# Antibody Fv substitutions against the RimO N-terminal domain

The target is the MTTase N-terminal domain of ribosomal protein uS12 methylthiotransferase RimO from Shewanella sp.

Target sequence: NRIGFVSLGCPKNLVDSERILTQLRIDGYEVTNSYDNADLVIVNTCGFIDAAVEESLDAVREALEENGKVIVTGCLGAKENQIREVHPDVLEITGPHSYEAVLKHVHKYVP

Starting Fv, numbered sequentially along each chain: VH: QVQLQQSGPRLVRPSQTLSLTCAISGDSISNRNYSYSWIRQSPSRGLEWLGRTYWLSQPFNDYAVSVKSRITVNPDTSRNQFTLQLNSVTPEDTALYYCARIPTGKRNSPDGGRDYWGQGTLVTVSS VL: QSALTQPASVSGSPGQSITISCTGTSSDVRNQKKVNWYQQHPDKAPKVLLYEVSKRPSGVSSRFSGSKSGNTASLTISGLQAEDQADYHCSSKLNPRTYVFGGGTKLTVL

The predicted pose of the binder on its target:
């Protein structure tokens, strides 16, 4: 019932992040910013520039190392092949503005 | 029983490449729960973490900023070992070198934070 | 410059308690999730005493305890014994990809 949420500093993600966090709390999940004390980690990525892409891929790697159950969303999520080639173990990848898909995936892996 | 056995030369000339090997028994270099590091120690600098290799579905390496331009860590699954290569050494690279498996802080660590270290290799960089 | 600062030396008498500090910038210790403490006797490799700030591996005496407040992690050794005379090192995860050690503390048991 505990969901980790990591949001990279991309202004476009703020509205979706707030919607995801609000609905998770309404659905009864406890939200944390910790990788290793959660049943599932959501990484909300940024792909605006090359440095943000590397930072996003590093955040996904850390979540996989610390937890292992990772869902990726946000701007880099629109480039699923780029993420999946580096991190094939990610459970689900969704693009930006897909907060409903994120919530469906959370319910699927942490009912 | 996990054991780490180091090998490699003890004397390296300046500008050459320092190369050390750490053989692992009792665990696999590809075990997703652990990472393997190179750490060195000198009187002037104390302990320095140099870099690590760890495995998810593929190997990844991370390096300390201070040596990032000169270091390579290579896992070898067929021999169950990993190597350190440090290019363009100077006398300031003289140190006691260790390979080690230290706790990463994972909640699921099977052996509860137990660490394992190689025996140490004192490497002197001198002409 | 080490990102983690430890006192160079501390001393104590048998039976006393001593505390060794490990202080970093807010990004080092405040973001800390993986502060470890190591004991090192002369001519031997370091050994983990504590991991994740305060957890003890199996076989480590309960005389060793750890805590964190703000930017400072602390190792406390209670009931000081002669064999506790050693060097003590802290380490922390600096960012997702890198680790750093403190400068080390020499403990003398008088």

All structures and outcomes here are computed predictions, untested by experiment.

## Heavy-chain p.Leu56Tyr and p.Lys106Asn

Heavy-chain Leu56 rests against target Leu64, and Lys106 against target Glu65. The candidate scores level with the parent (the best design so far), which stays. In a shifted pose, Tyr56 hydrogen-bonds to target Glu65 and Asn106 to the target backbone, but two light-chain salt bridges disappear, possibly cancelling the gains.

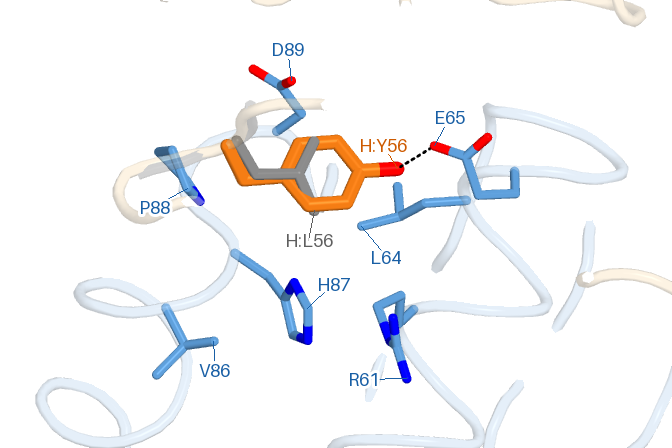
Heavy-chain p.Leu56Tyr, old side chain gray and new orange, with target residues including Leu64, Glu65 and His87 in blue. Throughout, dashed lines are the polar contacts of just the one model drawn; a bond that most other predictions lack is treated as absent in the text.

## Heavy-chain p.Arg107Thr

Heavy-chain Arg107 only grazes target Asp36. The substitution is predicted to be harmless but is not adopted. The pose shifts and Thr107 finds no steady partner, suggesting that this position contributes little in this parent.

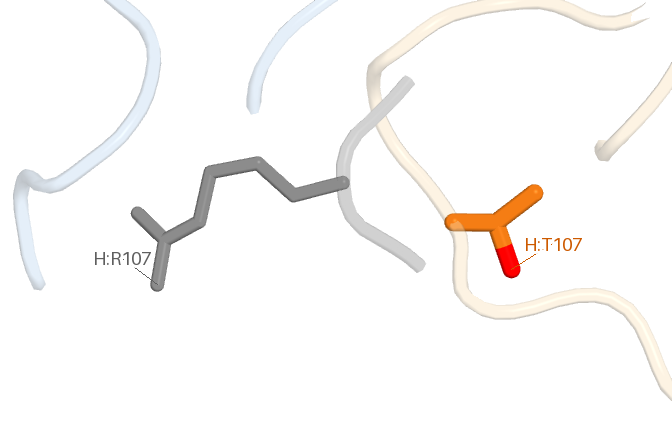
Heavy-chain p.Arg107Thr, with no target residue near enough to draw.

## Heavy-chain p.Gly113Ala and light-chain p.Arg97Ser

Heavy-chain Gly113 has no steady contact, while light-chain Arg97 forms salt bridges with target Glu54 and Asp58. Predicted affinity is slightly lower, so the parent stays. No reliable pose emerges; losing the charge pairs may matter, but neither substitution is isolated.

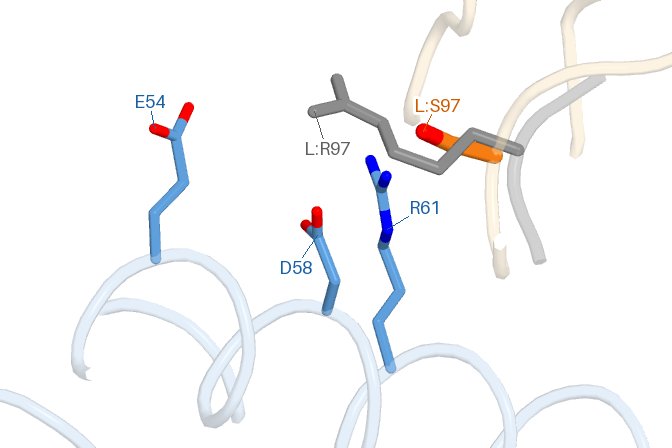
Light-chain p.Arg97Ser with target Glu54, Asp58 and Arg61.

## Heavy-chain p.Arg32Thr

Heavy-chain Arg32 forms a salt bridge with Asp89 in a target loop. This candidate is predicted to bind more weakly and is dropped. Its pose is uncertain, but short, neutral threonine cannot keep the bridge, a likely cause.

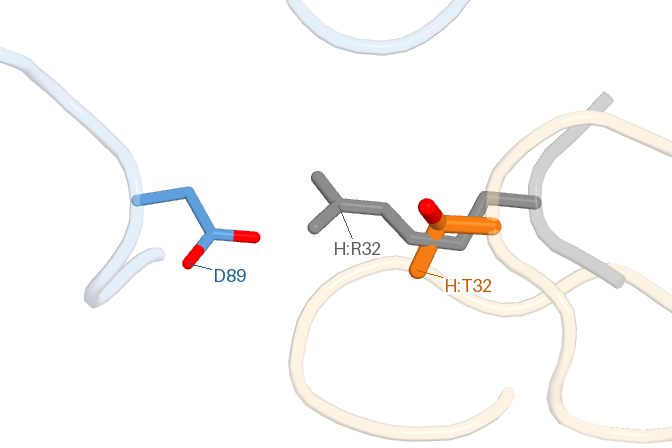
Heavy-chain p.Arg32Thr with target Asp89.

## Heavy-chain p.Arg32Lys, p.Lys106Arg and p.Arg107Lys

The old residues respectively pair with target Asp89, lean on Glu65 and brush Asp36. Predicted affinity is about unchanged, and the parent stays. Lys32 keeps its bridge, while Arg106 and Lys107 hydrogen-bond to the target backbone. Two lost light-chain salt bridges may offset those bonds.

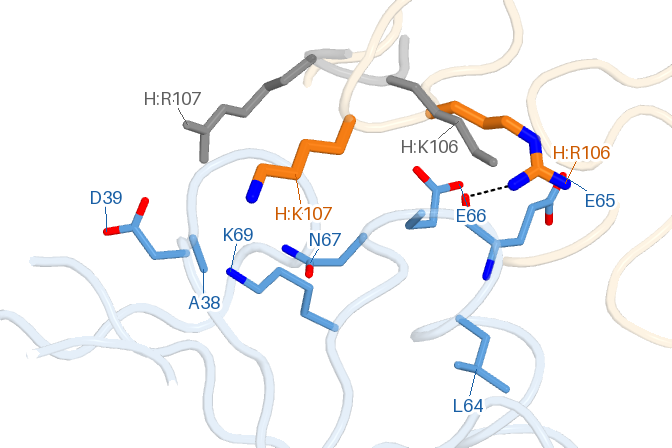
Heavy-chain p.Lys106Arg and p.Arg107Lys with target Glu65, Glu66 and Asn67.

## Heavy-chain p.Leu56Tyr

Heavy-chain Leu56, which contacts target Leu64, now changes alone. The candidate scores far below the parent and is discarded. No dependable pose explains this. Since tyrosine is tolerated alongside p.Lys106Asn, its bulk may fit only when the pose shifts.

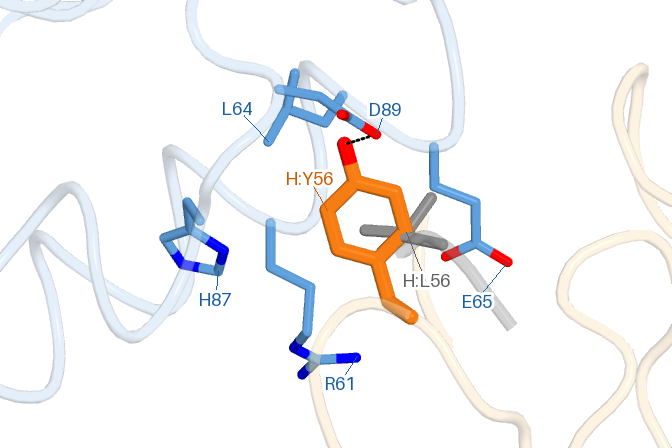
Heavy-chain p.Leu56Tyr with target Leu64, Glu65 and His87.

## Light-chain p.Asn31Tyr

Light-chain Asn31, in CDR-L1, makes no lasting target contact. The candidate outperforms the parent in silico and replaces it. Tyr31 lies against Glu62 on a target helix and hydrogen-bonds to it, probably because the longer side chain spans a gap that asparagine cannot. Light-chain Arg30 also reaches target Tyr35, and heavy-chain Arg107 the backbone of target Ala38.

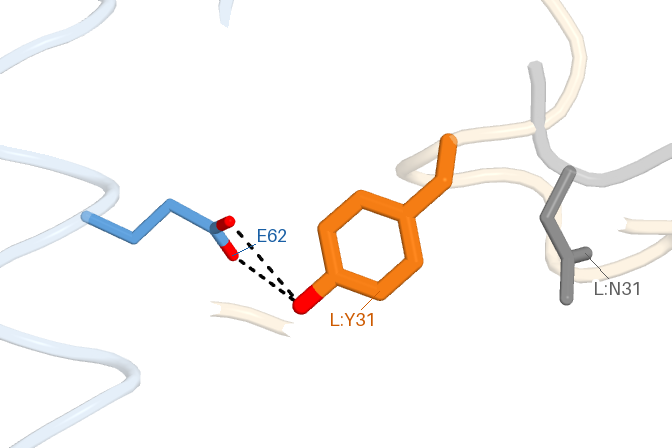
Light-chain p.Asn31Tyr with target Glu62.

## Heavy-chain p.Gln58Ile and p.Arg107Ser, light-chain p.Arg30Tyr

Heavy-chain Gln58 skims target Val86, Arg107 now bonds to target Ala38 and Asp39, and light-chain Arg30 rests on target Tyr35. The set is predicted to be harmful and is rejected. Ile58 packs against target Val86, but Ser107 and Tyr30 make only glancing contacts. The lost salt bridge to target Asp39 may contribute.

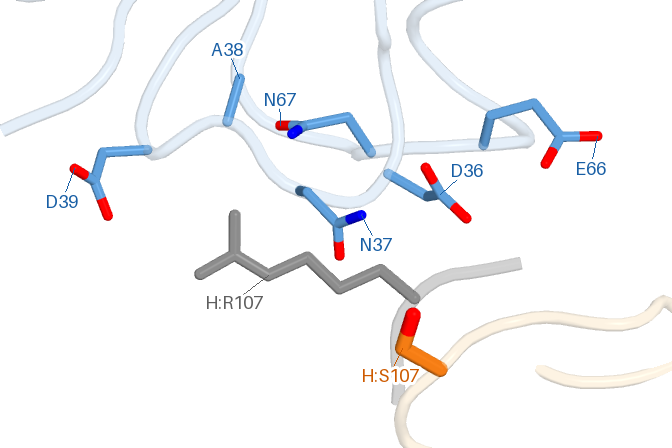
Heavy-chain p.Arg107Ser with target Asp36, Asn37, Ala38 and Asp39.

## Heavy-chain p.Tyr54Leu and p.Gln58Lys, light-chain p.Pro96Ile

Heavy-chain Tyr54 hydrogen-bonds to target Arg61 and contacts Glu65. Heavy-chain Gln58 hardly reaches target Val86, and light-chain Pro96 grazes target Asp58 and Glu62. The candidate scores slightly above the parent, and all three substitutions carry forward. Leu54 retains only target Glu65, Lys58 bonds to the backbone of target Val86, and Ile96 settles against target Asp58 and Glu62. Closer packing may outweigh the lost bonds.

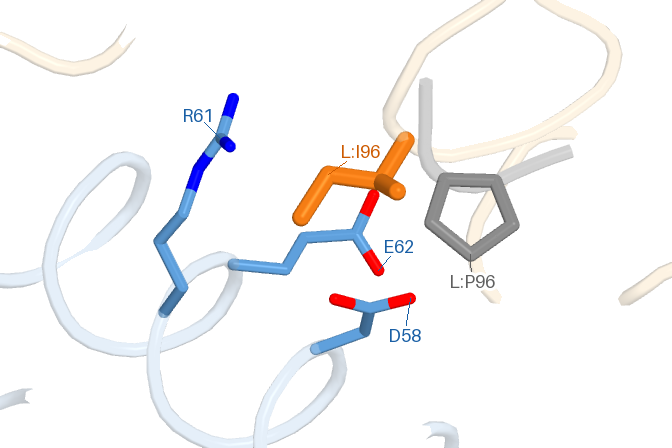
Light-chain p.Pro96Ile with target Asp58, Arg61 and Glu62.

## Heavy-chain p.Lys106Arg and p.Asp111Gly, light-chain p.Val29Thr

Heavy-chain Lys106 bonds to the backbone of target Glu65, heavy-chain Asp111 has no steady partner, and light-chain Val29 contacts target Asn33. The changes are predicted to be harmless but are not kept. Arg106 preserves the bond, Gly111 stays free of the target and Thr29 loosens its contact, apparently with little net effect.

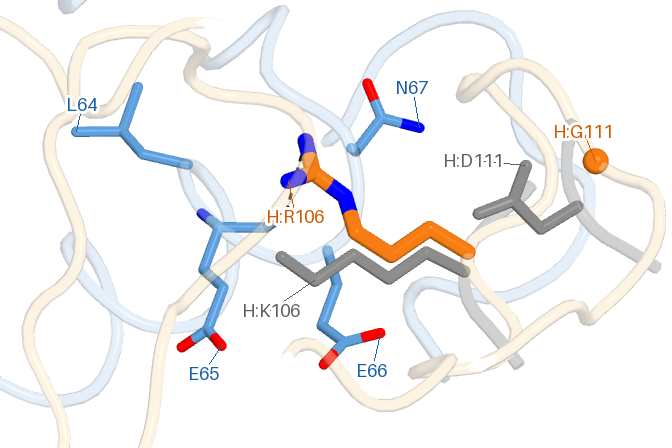
Heavy-chain p.Lys106Arg and p.Asp111Gly with target Glu65 and Glu66.

## Light-chain p.Val29Thr and p.Pro57Ala

Light-chain Val29 touches target Asn33, whereas Pro57 has no stable contact. The candidate roughly ties with the parent in silico and is set aside. Neither new residue engages the target, so the valine contact seems dispensable, although new heavy-chain contacts may compensate.

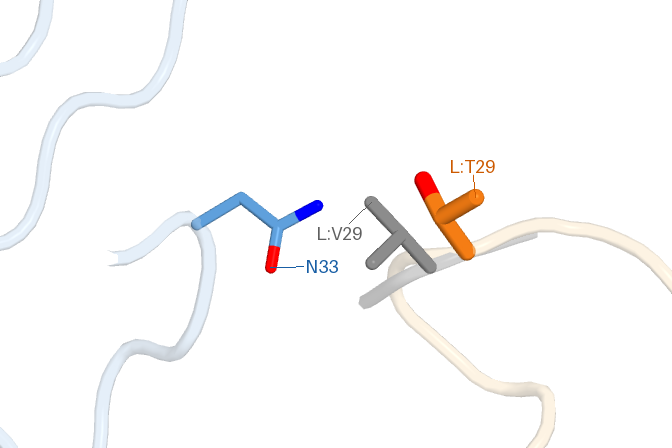
Light-chain p.Val29Thr with target Asn33.

## Heavy-chain p.Lys58Tyr and light-chain p.Lys93Tyr

Heavy-chain Lys58 bonds to the backbone of target Val86, and light-chain Lys93 forms a salt bridge with target Glu62. Predicted affinity is lower, and the parent stays. Tyr58 keeps the lysine's contacts while Tyr93 loses touch with the target, making the missing bridge the likelier cause.

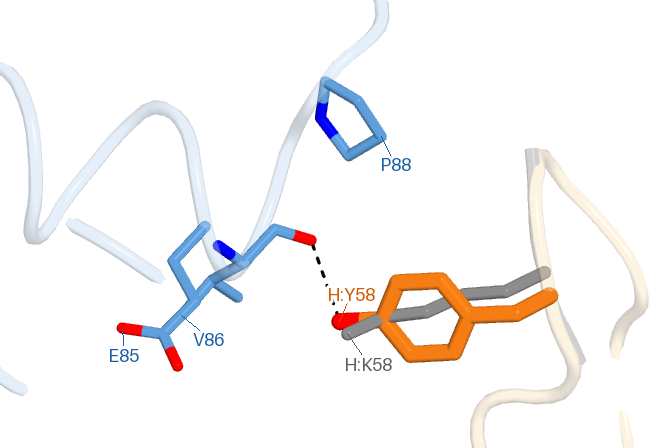
Heavy-chain p.Lys58Tyr with target Glu85, Val86 and Pro88.

## Heavy-chain p.Ser57Tyr and p.Phe60Lys

Heavy-chain Ser57 sits against target Pro88 and Asp89, and Phe60 against target Arg61 and His87. The candidate is predicted to bind far more weakly and is dropped. Tyr57 adds hydrogen bonds, but Lys60 makes scant contact and heavy-chain Arg32 loses its salt bridge. Replacing an aromatic ring with a positive charge beside target Arg61 is plausibly unfavorable.

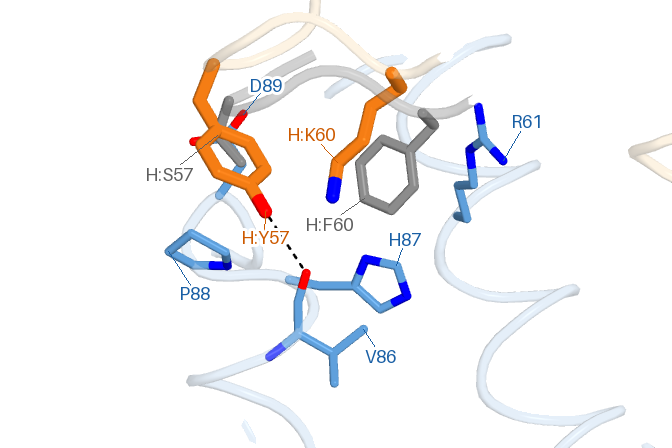
Heavy-chain p.Ser57Tyr and p.Phe60Lys with target Arg61, His87, Pro88 and Asp89.

## Heavy-chain p.Lys106Tyr and light-chain p.Glu52Lys

Heavy-chain Lys106 bonds to the backbone of target Glu65, while light-chain Glu52 has no steady contact. The candidate scores about even with the parent, which remains. Lys52 gains a salt bridge with target Asp36, but Tyr106 gives up the backbone bond, perhaps a balanced trade.

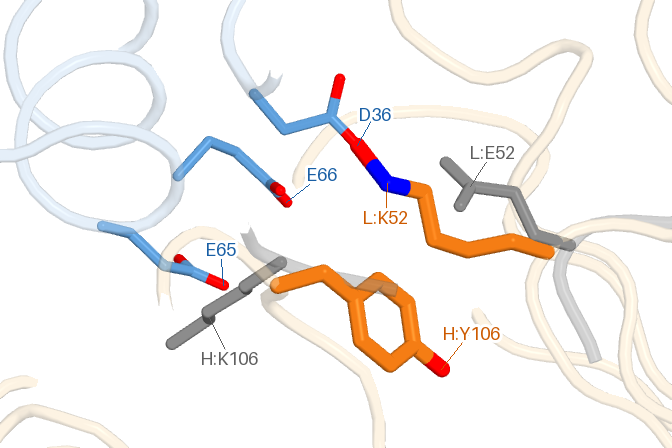
Heavy-chain p.Lys106Tyr and light-chain p.Glu52Lys with target Asp36, Glu65 and Glu66.

## Heavy-chain p.Leu56Lys and p.Arg107Thr

Heavy-chain Leu56 lightly touches target Arg61, Leu64, Glu65 and Asp89, and heavy-chain Arg107 pairs with target Asp39. The combination is predicted to be very harmful and is rejected. It yields no trustworthy pose. Either change could be responsible, since Thr107, tolerated earlier, now removes a salt bridge.

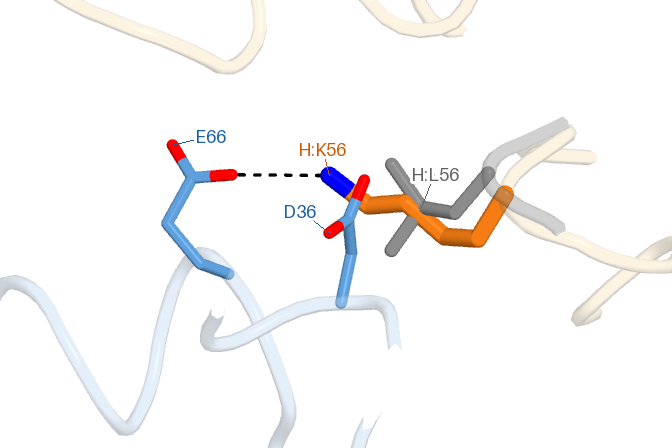
Heavy-chain p.Leu56Lys with target Asp36 and Glu66.

## Heavy-chain p.Lys106Arg and p.Arg107Lys

Heavy-chain Lys106 contacts target Glu65, and Arg107 contacts target Asp36 and Asp39. Predicted affinity hardly moves, so the parent stays. Arg106 keeps the backbone bond, and Lys107 lies against target Asp36 and Asn37 without the Asp39 bridge. New light-chain salt bridges may compensate.

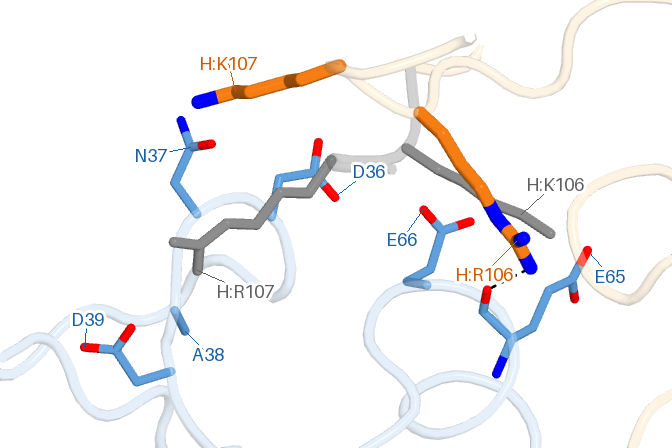
Heavy-chain p.Lys106Arg and p.Arg107Lys with target Asp36, Asn37, Asp39 and Glu65.

## Heavy-chain p.Arg32Lys and p.Lys106Arg

Heavy-chain Arg32 pairs with target Asp89 and bonds to the Leu64 backbone, while heavy-chain Lys106 bonds to that of target Glu65. The candidate is predicted to bind more tightly and becomes the parent. Lys32 keeps the bridge, Arg106 takes over the bond to target Leu64 and contacts Asn67, and heavy-chain Ser57 and Thr104 gain hydrogen bonds. This rearranged network may explain the gain, which seems to depend on context: earlier candidates carrying these substitutions score level with their parents.

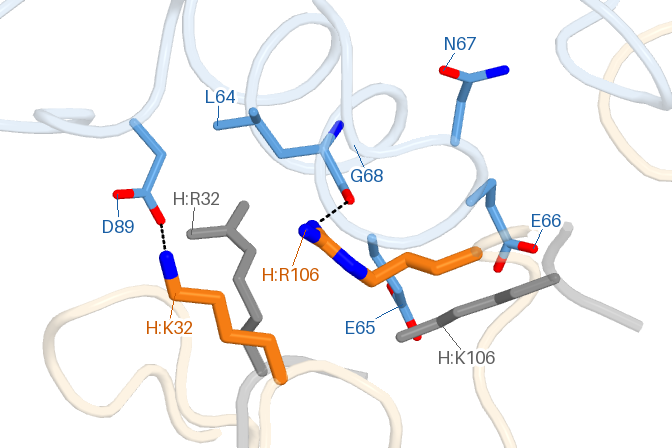
Heavy-chain p.Arg32Lys and p.Lys106Arg with target Leu64, Glu65, Asn67 and Asp89.

## Light-chain p.Ile96Glu and p.Tyr99Asn

Light-chain Ile96 lies across target Asp58, Arg61 and Glu62, and Tyr99 brushes target Glu65. The candidate greatly underperforms in silico and is discarded. Its pose is unresolved, though a glutamate between two target carboxylates would probably be repelled.

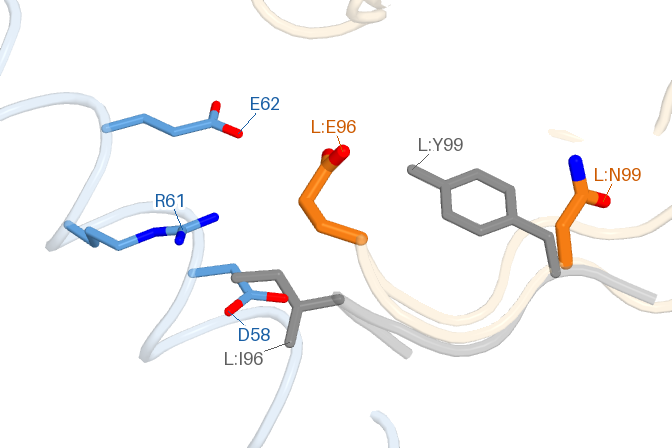
Light-chain p.Ile96Glu and p.Tyr99Asn with target Asp58, Arg61 and Glu62.

## The final design and what the predictions favor

The best design carries heavy-chain p.Arg32Lys, p.Tyr54Leu, p.Gln58Lys and p.Lys106Arg with light-chain p.Asn31Tyr and p.Pro96Ile. It scores far above the start, and its interface is modelled with moderate confidence.

Final sequence: VH: QVQLQQSGPRLVRPSQTLSLTCAISGDSISNKNYSYSWIRQSPSRGLEWLGRTLWLSKPFNDYAVSVKSRITVNPDTSRNQFTLQLNSVTPEDTALYYCARIPTGRRNSPDGGRDYWGQGTLVTVSS VL: QSALTQPASVSGSPGQSITISCTGTSSDVRYQKKVNWYQQHPDKAPKVLLYEVSKRPSGVSSRFSGSKSGNTASLTISGLQAEDQADYHCSSKLNIRTYVFGGGTKLTVL

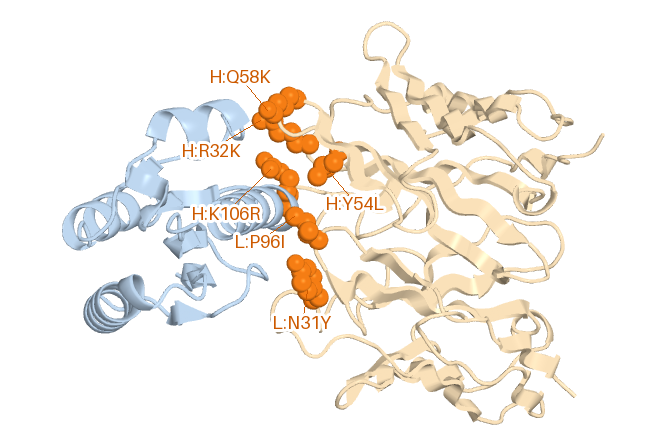
The final complex, target pale blue and binder pale orange, with side chains that differ from the start as orange spheres.

The predictions favor positive side chains facing this largely acidic site. Heavy-chain Lys32, Arg52 and Arg107 pair with target Asp89, Glu65 and Asp39 respectively, while light-chain Lys34, Lys93 and Arg97 meet the target's helical carboxylates from Asp58 to Glu66.

They also favor aromatic or aliphatic packing along that helix: tyrosine at light-chain 31, the only gain isolated to one substitution, together with isoleucine at light-chain 96 and phenylalanine at heavy-chain 60. Long hydrogen-bond donors at heavy-chain 58 and 106 reach the target backbone.

The predictions argue against removing the charge at heavy-chain 32 or introducing tyrosine alone at heavy-chain 56. Combined substitutions warn, less certainly, against lysine at heavy-chain 56 or 60, an acid at light-chain 96, and neutral replacements for basic residues that hold salt bridges.